The target is a thioredoxin family protein from a Bacteroidales bacterium, possibly one domain of a longer chain. The binder, an antibody Fv, meets it where the end of one helix and the following loop lie beside the C-terminal helix. All structures and outcomes here are computed, and none is a measurement.

Target sequence: MNIKILGAGCSRCNDLAQHTAESVHETGISADIQKIGEITEIMKYQILSTPALVINEKVVSSGKVLSKAEIIEIIRKEISG

Starting design: VH: EVKLEESGGGLVQPGGSMKLSCAASGFKGVRVTMDWVRQSPEKGLEWVAEIDNGENNPAIHYAESVKGRFTVSRDDSKSSVYLQMNSLRAEDTGIYYCSGMSFDYWGQGTLVTVSA VL: QVVLTQSPGIMSASPGEKVTITCSASSSLSDMYWFQQKPGTSPKLWIYSTSNLASGVPARFRGSGSGTSYSLTISRMEAEDAATYYCQQRDSYPLTFGGGTKLEIK

Co-folded model of the target and the binder:
């Protein structure tokens, strides 16, 4: 599973990255987590605001700091759906 | 849809051996941590073994009661996890479940009976 | 190894009653996990990371606690809640379960 956090260097972006790492650890999945801060790379996803969470090239959240529980449910949905 | 299916259970004499299999599907190519859990009326749910999601050298852990007798392994090309059980004892009798993604998913279980 | 002691071992509750099941740990933990099991079926993850309901779990369930003391609460018992509930710790190997609490409907 490839996971990208769009937006770097802000406290909200760092919080999302931390919650994402905790969620990956708790679910026991293999995932590659990257923080993407370069504007040209971020623009490829056509999001309106940061931070954003991208899983396997699909934008699953934009403009909010998801909780660990919310990310865990998103991960479960990506695996089951 | 994620599915886990255990197989290989049955009747075995004390001191015997048995290999359980867990066929996993629906994880969409994501490696997940897999656990073996057994259940008996005497002990309830008892964790047995874990193999993590490591690509080439997964971490493996065992319950003390099975250390040295049981071996967990995985074959990602077959989407399967195995439990080799040697030197079986009456107290190993129970329903054996495989569980995946840190206990999110469980198979139906396979019955292992160790009796003279 | 961490020993989990569930209380009570068996209990009955009438529809609409509040139910509380406890799980005590022999050492301090970061989180607690809860499973529901009905006869003839596999356990189901019910509550994860102490207080989060697994998908499909009714909102009448609540998980709480910290340190060595954790609980599962049902605000209003329903017939479908009759089952055995197990707590589990994942802080240290070997992973351990509680002895279970059988909850019956009256």
């Amino acid at each position: 599973m490839n996971i990208k956090i769009l937006g770097a260097g802000c406290s909200r972006c760092n919080d999302l990255a931390q919650h994402t790492a905790e969620s990956v650890h708790e679910t026991g999945i293999s995932a590659d987590i990257q923080k993407i801060g370069e504007i040209t790379e971020i623009m490829k996803y056509q999001i309106l605001s940061t931070p954003a969470l991208v899983i396997n090239e699909k934008v699953v959240s934009s403009g909010k700091v998801l909780s660990k529980a919310e990310i865990i449910e998103i991960i479960r949905k990506e695996i089951s759906g | 849809e994620v599915k886990l299916e255990e197989s290989g259970g049955g009747l075995v004499q004390p001191g015997g051996s048995m290999k359980l299999s867990c066929a996993a599907s629906g994880f969409k190519g994501v490696r997940v941590t897999m656990d073996w859990v057994r259940q008996s009326p005497e002990k309830g749910l008892e964790w047995v073994a874990e193999i993590d999601n490591g690509e080439n050298n997964p971490a493996i852990h065992y319950a003390e009661s099975v250390k040295g007798r049981f071996t967990v392994s995985r074959d990602d090309s077959k989407s399967s996890v195995y439990l080799q059980m040697n030197s079986l004892r009456a107290e190993d009798t129970g329903i054996y479940y495989c569980s995946g993604m840190s206990f999110d998913y469980w198979g139906q279980g396979t019955l292992v009976t160790v009796s003279a | 190894q961490v020993v989990l002691t569930q209380s009570p071992g068996i209990m009955s509750a009438s529809p609409g009653e509040k139910v509380t099941i406890t799980c005590s740990a022999s050492s301090s933990l970061s989180d607690m996990y809860w499973f529901q099991q009905k006869p003839g079926t596999s356990p189901k993850l019910w509550i994860y990371s102490t207080s989060n309901l697994a998908s499909g779990v009714p909102a009448r369930f609540r998980g709480s606690g910290s340190g060595t003391s954790y609980s599962l609460t049902i605000s209003r018992m329903e017939a479908e809640d009759a089952a055995t509930y197990y707590c589990q710790q994942r802080d240290s190997y070997p992973l351990t379960f509680g002895g279970g609490t059988k909850l019956e409907i009256k």

Residues are numbered sequentially along each chain, without an antibody numbering scheme. Each trial is built on, and compared with, the best design so far.

Trial 1: what happens with heavy-chain K28R/V32L? In CDR-H1, K28 hydrogen-bonds to the backbone of target E78 and G81 and lies against I79, while V32 touches target I29.

Result: The variant ranks far worse and is dropped. It cannot be placed reliably on the target, so there are no contacts to interpret. Both side chains grow, and either may be too large.

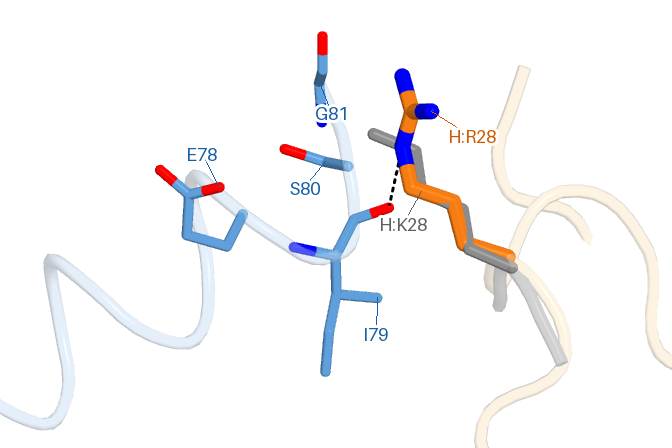
Heavy-chain K28R near target E78, I79, S80 and G81, with the old side chain gray, the new one orange and target residues blue. Each close-up shows one of several predicted models, with close polar atoms joined by dashes; the discussion ignores those that don't recur across predictions.

Trial 2: what about heavy-chain S102R with light-chain Y48F? S102, in CDR-H3, hydrogen-bonds to the target's E26 backbone and touches T27. Framework Y48 rests on target I72 and R76 and hydrogen-bonds to E73.

Result: Predicted binding is improved, and both mutations are kept. R102 lies along E26 and T27, while F48 covers A69, I72, E73 and R76. Two hydrogen bonds disappear, so broader packing may matter more here, though neither mutation can be credited alone.

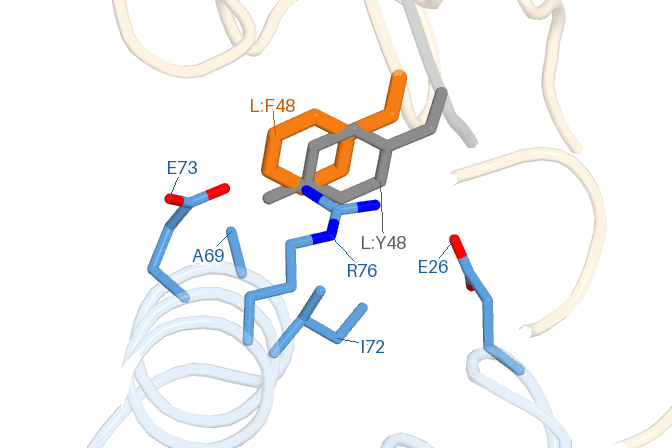
Light-chain Y48F with target E26, A69, I72, E73 and R76.

Trial 3: how does heavy-chain T33I/N53D fare? T33 hydrogen-bonds to target G28 through both backbone and side chain. N53, in CDR-H2, bonds to the backbone of G28 and I29 and touches S30.

Result: The pair is predicted to destabilize the complex severely and is discarded. I33 retains the backbone bond but has no hydroxyl, and D53 bonds to S30 instead. The target loop's carbonyls probably need hydrogen-bond donors, which neither new side chain offers.

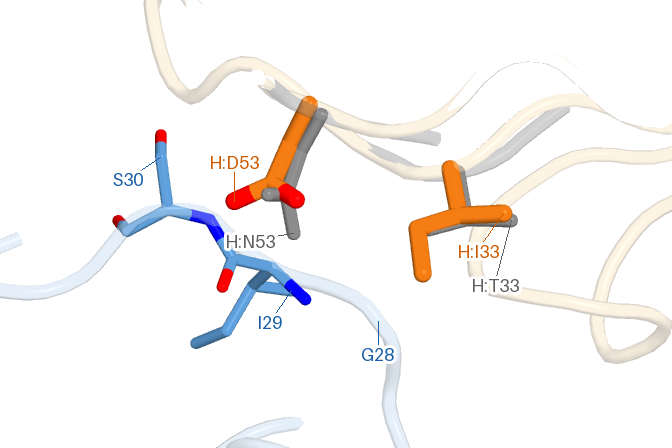
Heavy-chain T33I and N53D beside target G28, I29 and S30.

Trial 4: what does heavy-chain R31H/D104Y do? R31 touches target S30 and bonds to it through its backbone. D104, in CDR-H3, forms a salt bridge with target R76.

Result: This is expected to be a weaker binder and is set aside. H31 keeps only the backbone-to-backbone bond, and Y104 leans on I72 and R76 without a charge. New polar contacts elsewhere apparently fail to cover these losses.

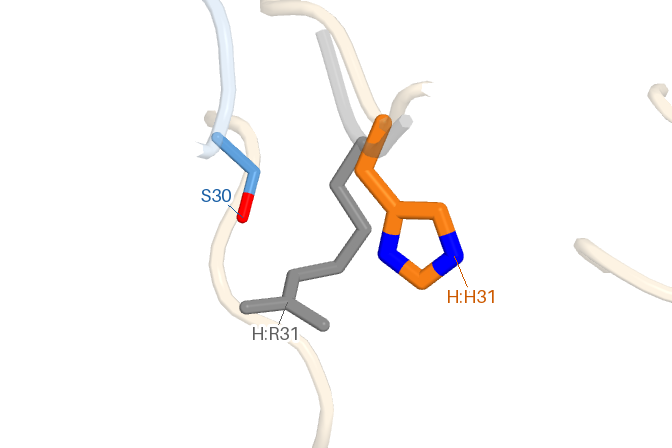
Heavy-chain R31H next to target S30.

Trial 5: what follows from heavy-chain M101Q? This CDR-H3 methionine nestles among target T27, I29, R76 and I79.

Result: Predicted binding is sharply reduced, so M101 stays. No dependable binding geometry emerges. Glutamine is similar in length, which suggests that its polar amide is the problem in this largely hydrophobic hollow.

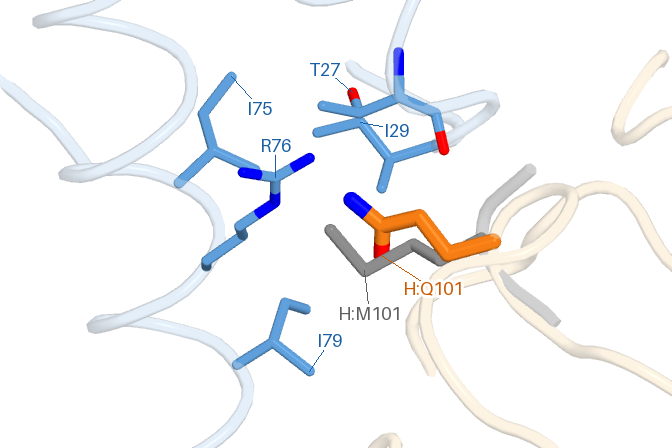
Heavy-chain M101Q, laid onto the earlier design's pose, with target T27, I29, I75, R76 and I79.

Trial 6: how about heavy-chain V32Y/D104E? V32 sits against target I29, and D104 pairs with target R76.

Result: The combination is predicted to be very damaging and is rejected. Y32 only grazes G28 and I29, and E104 brushes I72 and R76 with no salt bridge. The bulky ring may push the partners apart, but the two effects cannot be separated.

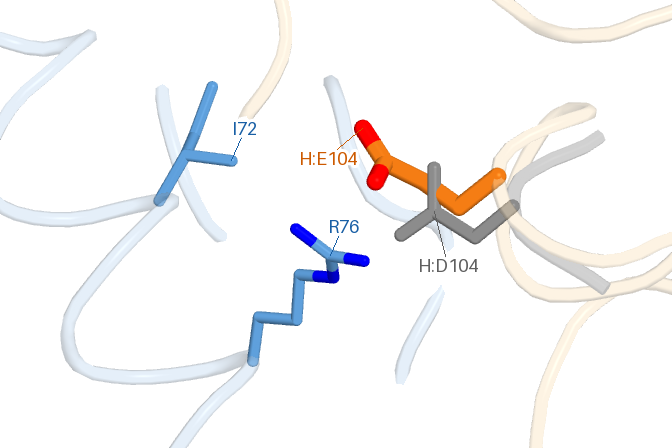
Heavy-chain D104E near target I72 and R76.

Trial 7: what comes of heavy-chain V30I with light-chain A54M? V30 contacts target I29 and I79, while A54, in CDR-L2, has no consistent target contact.

Result: The pair is predicted to be advantageous, and both mutations carry forward. I30 also reaches target M1, and M54 settles against R76, where heavy-chain D104 loses some packing but keeps its salt bridge. Either longer hydrophobic side chain could be filling spare room.

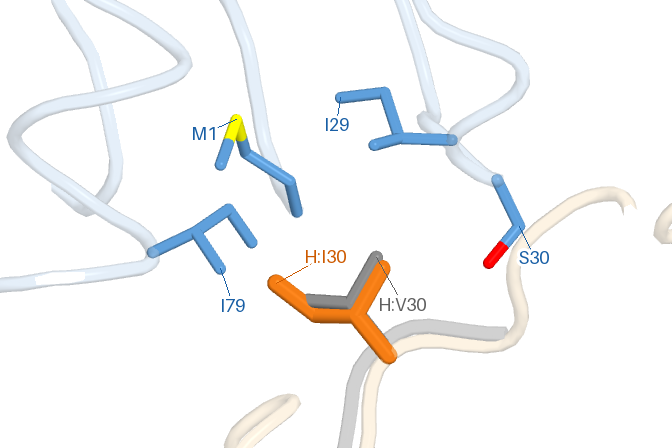
Heavy-chain V30I among target M1, I29, S30 and I79.

Trial 8: what is the effect of heavy-chain Y105F? This CDR-H3 tyrosine just skims target I79 and S80.

Result: Predicted binding is essentially unchanged, and Y105 stays. F105 makes no lasting contact, so the hydroxyl seems to contribute little.

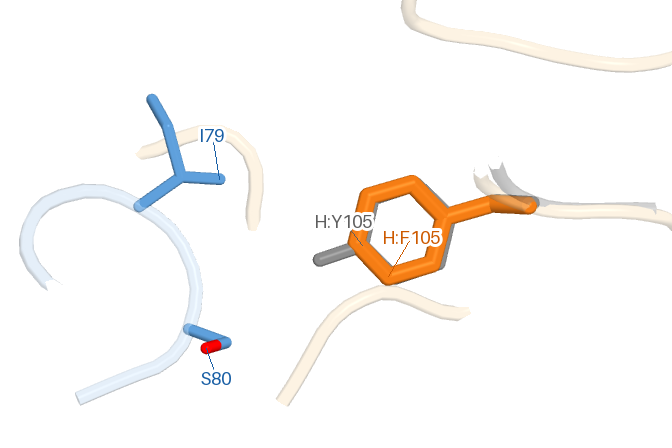
Heavy-chain Y105F near target I79 and S80.

Trial 9: what happens with heavy-chain R31Y? R31 holds target S30 through backbone hydrogen bonds.

Result: The variant ranks worse, so R31 remains. Y31 preserves those bonds, and heavy-chain N53 even gains contact with target I29. The contacts do not explain the decline.

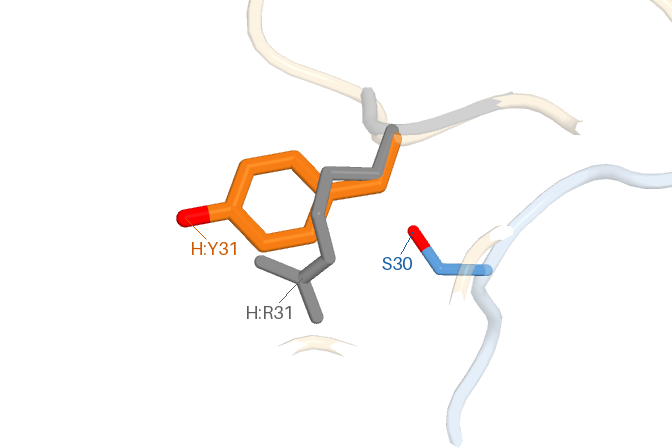
Heavy-chain R31Y beside target S30.

Trial 10: how does heavy-chain D104M fare? The aspartate's contact is its salt bridge to target R76.

Result: This is expected to be a much weaker binder and is dropped. The antibody shifts, bringing M104 against target E22, H25 and E26, while heavy-chain R31 and T33 lose bonds to the target loop. The charge pair probably helps fix the binding orientation.

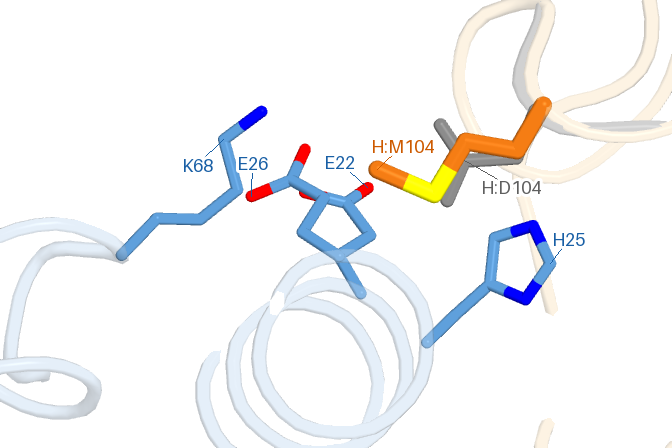
Heavy-chain D104M, with the old binder laid onto the new pose, near target E22, H25, E26 and K68.

Trial 11: what about heavy-chain F27I with light-chain L53W? Both are peripheral: F27, in CDR-H1, grazes target I79, and L53, in CDR-L2, grazes target E73.

Result: The pair ranks far worse and is discarded. The complex has no trustworthy arrangement. F27 might support its own loop, or tryptophan might crowd the interface, but the cause is unresolved.

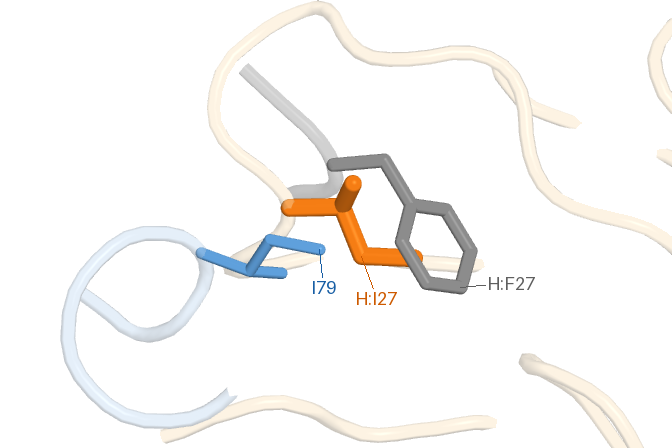
Heavy-chain F27I near target I79.

Trial 12: what does heavy-chain I30T/Y105R do? I30 touches target M1, I29 and I79, while Y105 lies at the fringe by I79 and S80.

Result: Predicted binding is reduced, and neither mutation is kept. R105 gains a hydrogen bond to S80, but T30 no longer reaches M1. A smaller, polar residue plausibly suits that hydrophobic patch less well, although the arginine may share the blame.

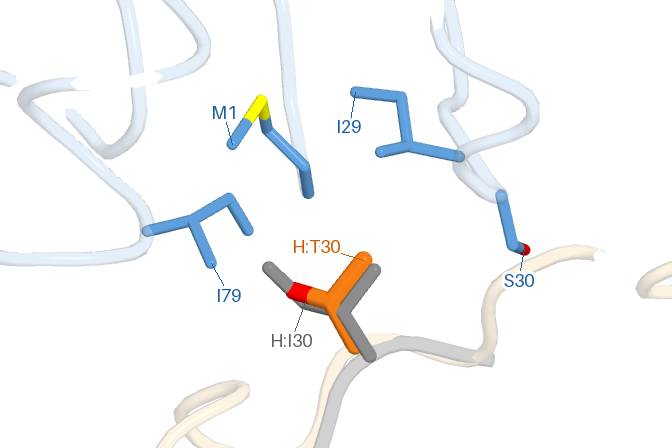
Heavy-chain I30T with target M1, I29, S30 and I79.

Trial 13: what follows from light-chain S49L? This CDR-L2 serine hydrogen-bonds to target E26.

Result: The mutation is predicted to stabilize the complex and joins the best design so far. L49 rests on target K68 and A69. Light-chain R90 gains a salt bridge to E26, while light-chain D31 loses one to K68. Added nonpolar contact is the likely benefit, with E26 still paired.

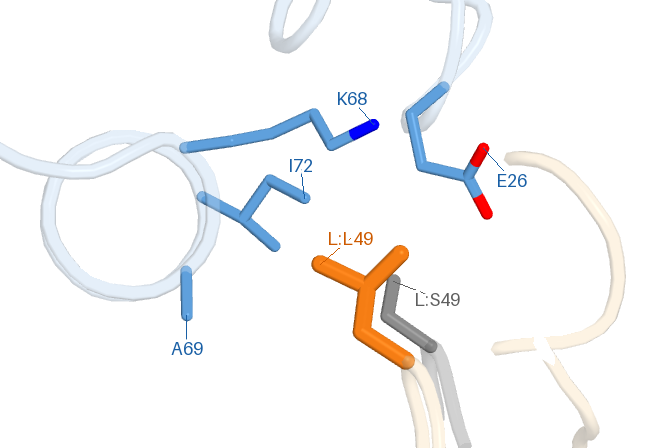
Light-chain S49L among target E26, K68, A69 and I72.

Trial 14: how about light-chain F48M? The ring spans target A69, I72, E73 and R76.

Result: The variant ranks worse, and F48 stays. M48 reaches only A69 and I72. Tyrosine and phenylalanine both reach E73 and R76, so a broad ring seems to cover this helix face better than a flexible chain.

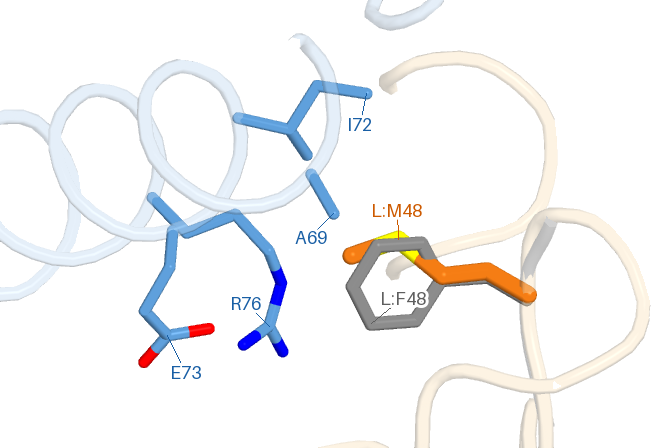
Light-chain F48M against target A69, I72, E73 and R76.

Trial 15: what comes of heavy-chain F27W/D104E? F27 has only a glancing contact with target I79, and D104 forms the salt bridge to target R76.

Result: The pair is predicted to be damaging and is set aside. W27 presses on I79, and this time E104 keeps the salt bridge. Heavy-chain K28 loses its packing against I79, perhaps displaced by tryptophan, but the contacts give no clear cause.

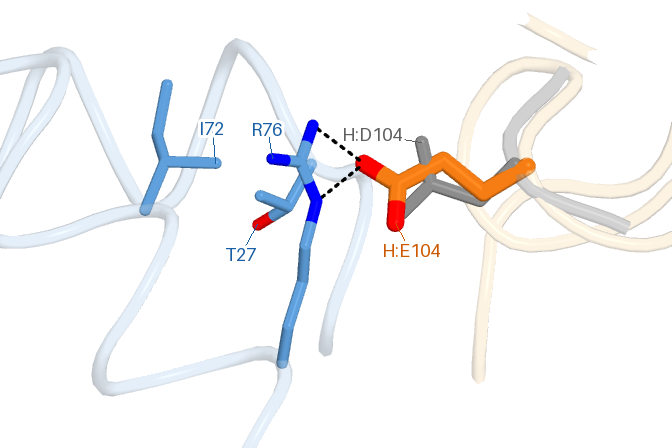
Heavy-chain D104E with target T27, I72 and R76.

The best design overall comes from trial 13 and carries heavy-chain V30I/S102R and light-chain Y48F/S49L/A54M. It ranks far better than the start, and its interface is predicted with confidence.

Final design: VH: EVKLEESGGGLVQPGGSMKLSCAASGFKGIRVTMDWVRQSPEKGLEWVAEIDNGENNPAIHYAESVKGRFTVSRDDSKSSVYLQMNSLRAEDTGIYYCSGMRFDYWGQGTLVTVSA VL: QVVLTQSPGIMSASPGEKVTITCSASSSLSDMYWFQQKPGTSPKLWIFLTSNLMSGVPARFRGSGSGTSYSLTISRMEAEDAATYYCQQRDSYPLTFGGGTKLEIK

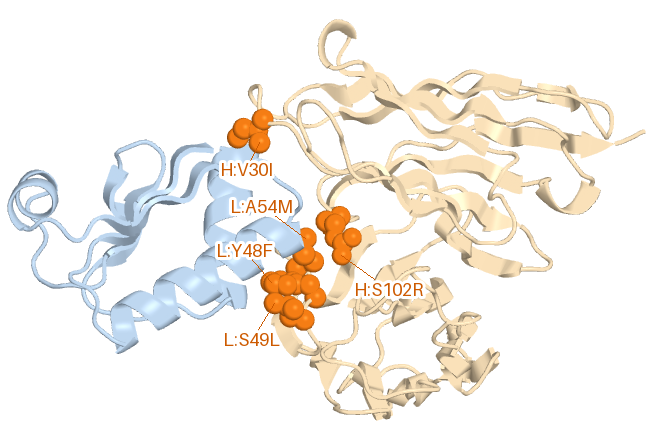
The final complex, with the target pale blue, the binder pale orange and side chains that differ from the start as orange spheres.

So what does this target want? The predictions favor hydrophobic side chains around its I29 and I79, supplied by heavy-chain M101, I30 and V32. Along its C-terminal helix, they favor a ring at light-chain 48 and leucine at light-chain 49. Light-chain M54 and heavy-chain R102 add packing, though each arrives with a second mutation.

Polar anchors surround this packing. Heavy-chain T33, N53 and the R31 backbone hydrogen-bond to the target's G28–S30 loop, heavy-chain K28 bonds to its C-terminal backbone, and salt bridges join heavy-chain D104 to target R76 and light-chain R90 to target E26.

The predictions argue most directly against glutamine at heavy-chain 101, loss of the charge at heavy-chain 104, tyrosine at heavy-chain 31 and methionine at light-chain 48. From paired mutations alone, they also caution against enlarging heavy-chain V32, replacing heavy-chain F27, making heavy-chain 30 polar, or removing the donors that face the target loop.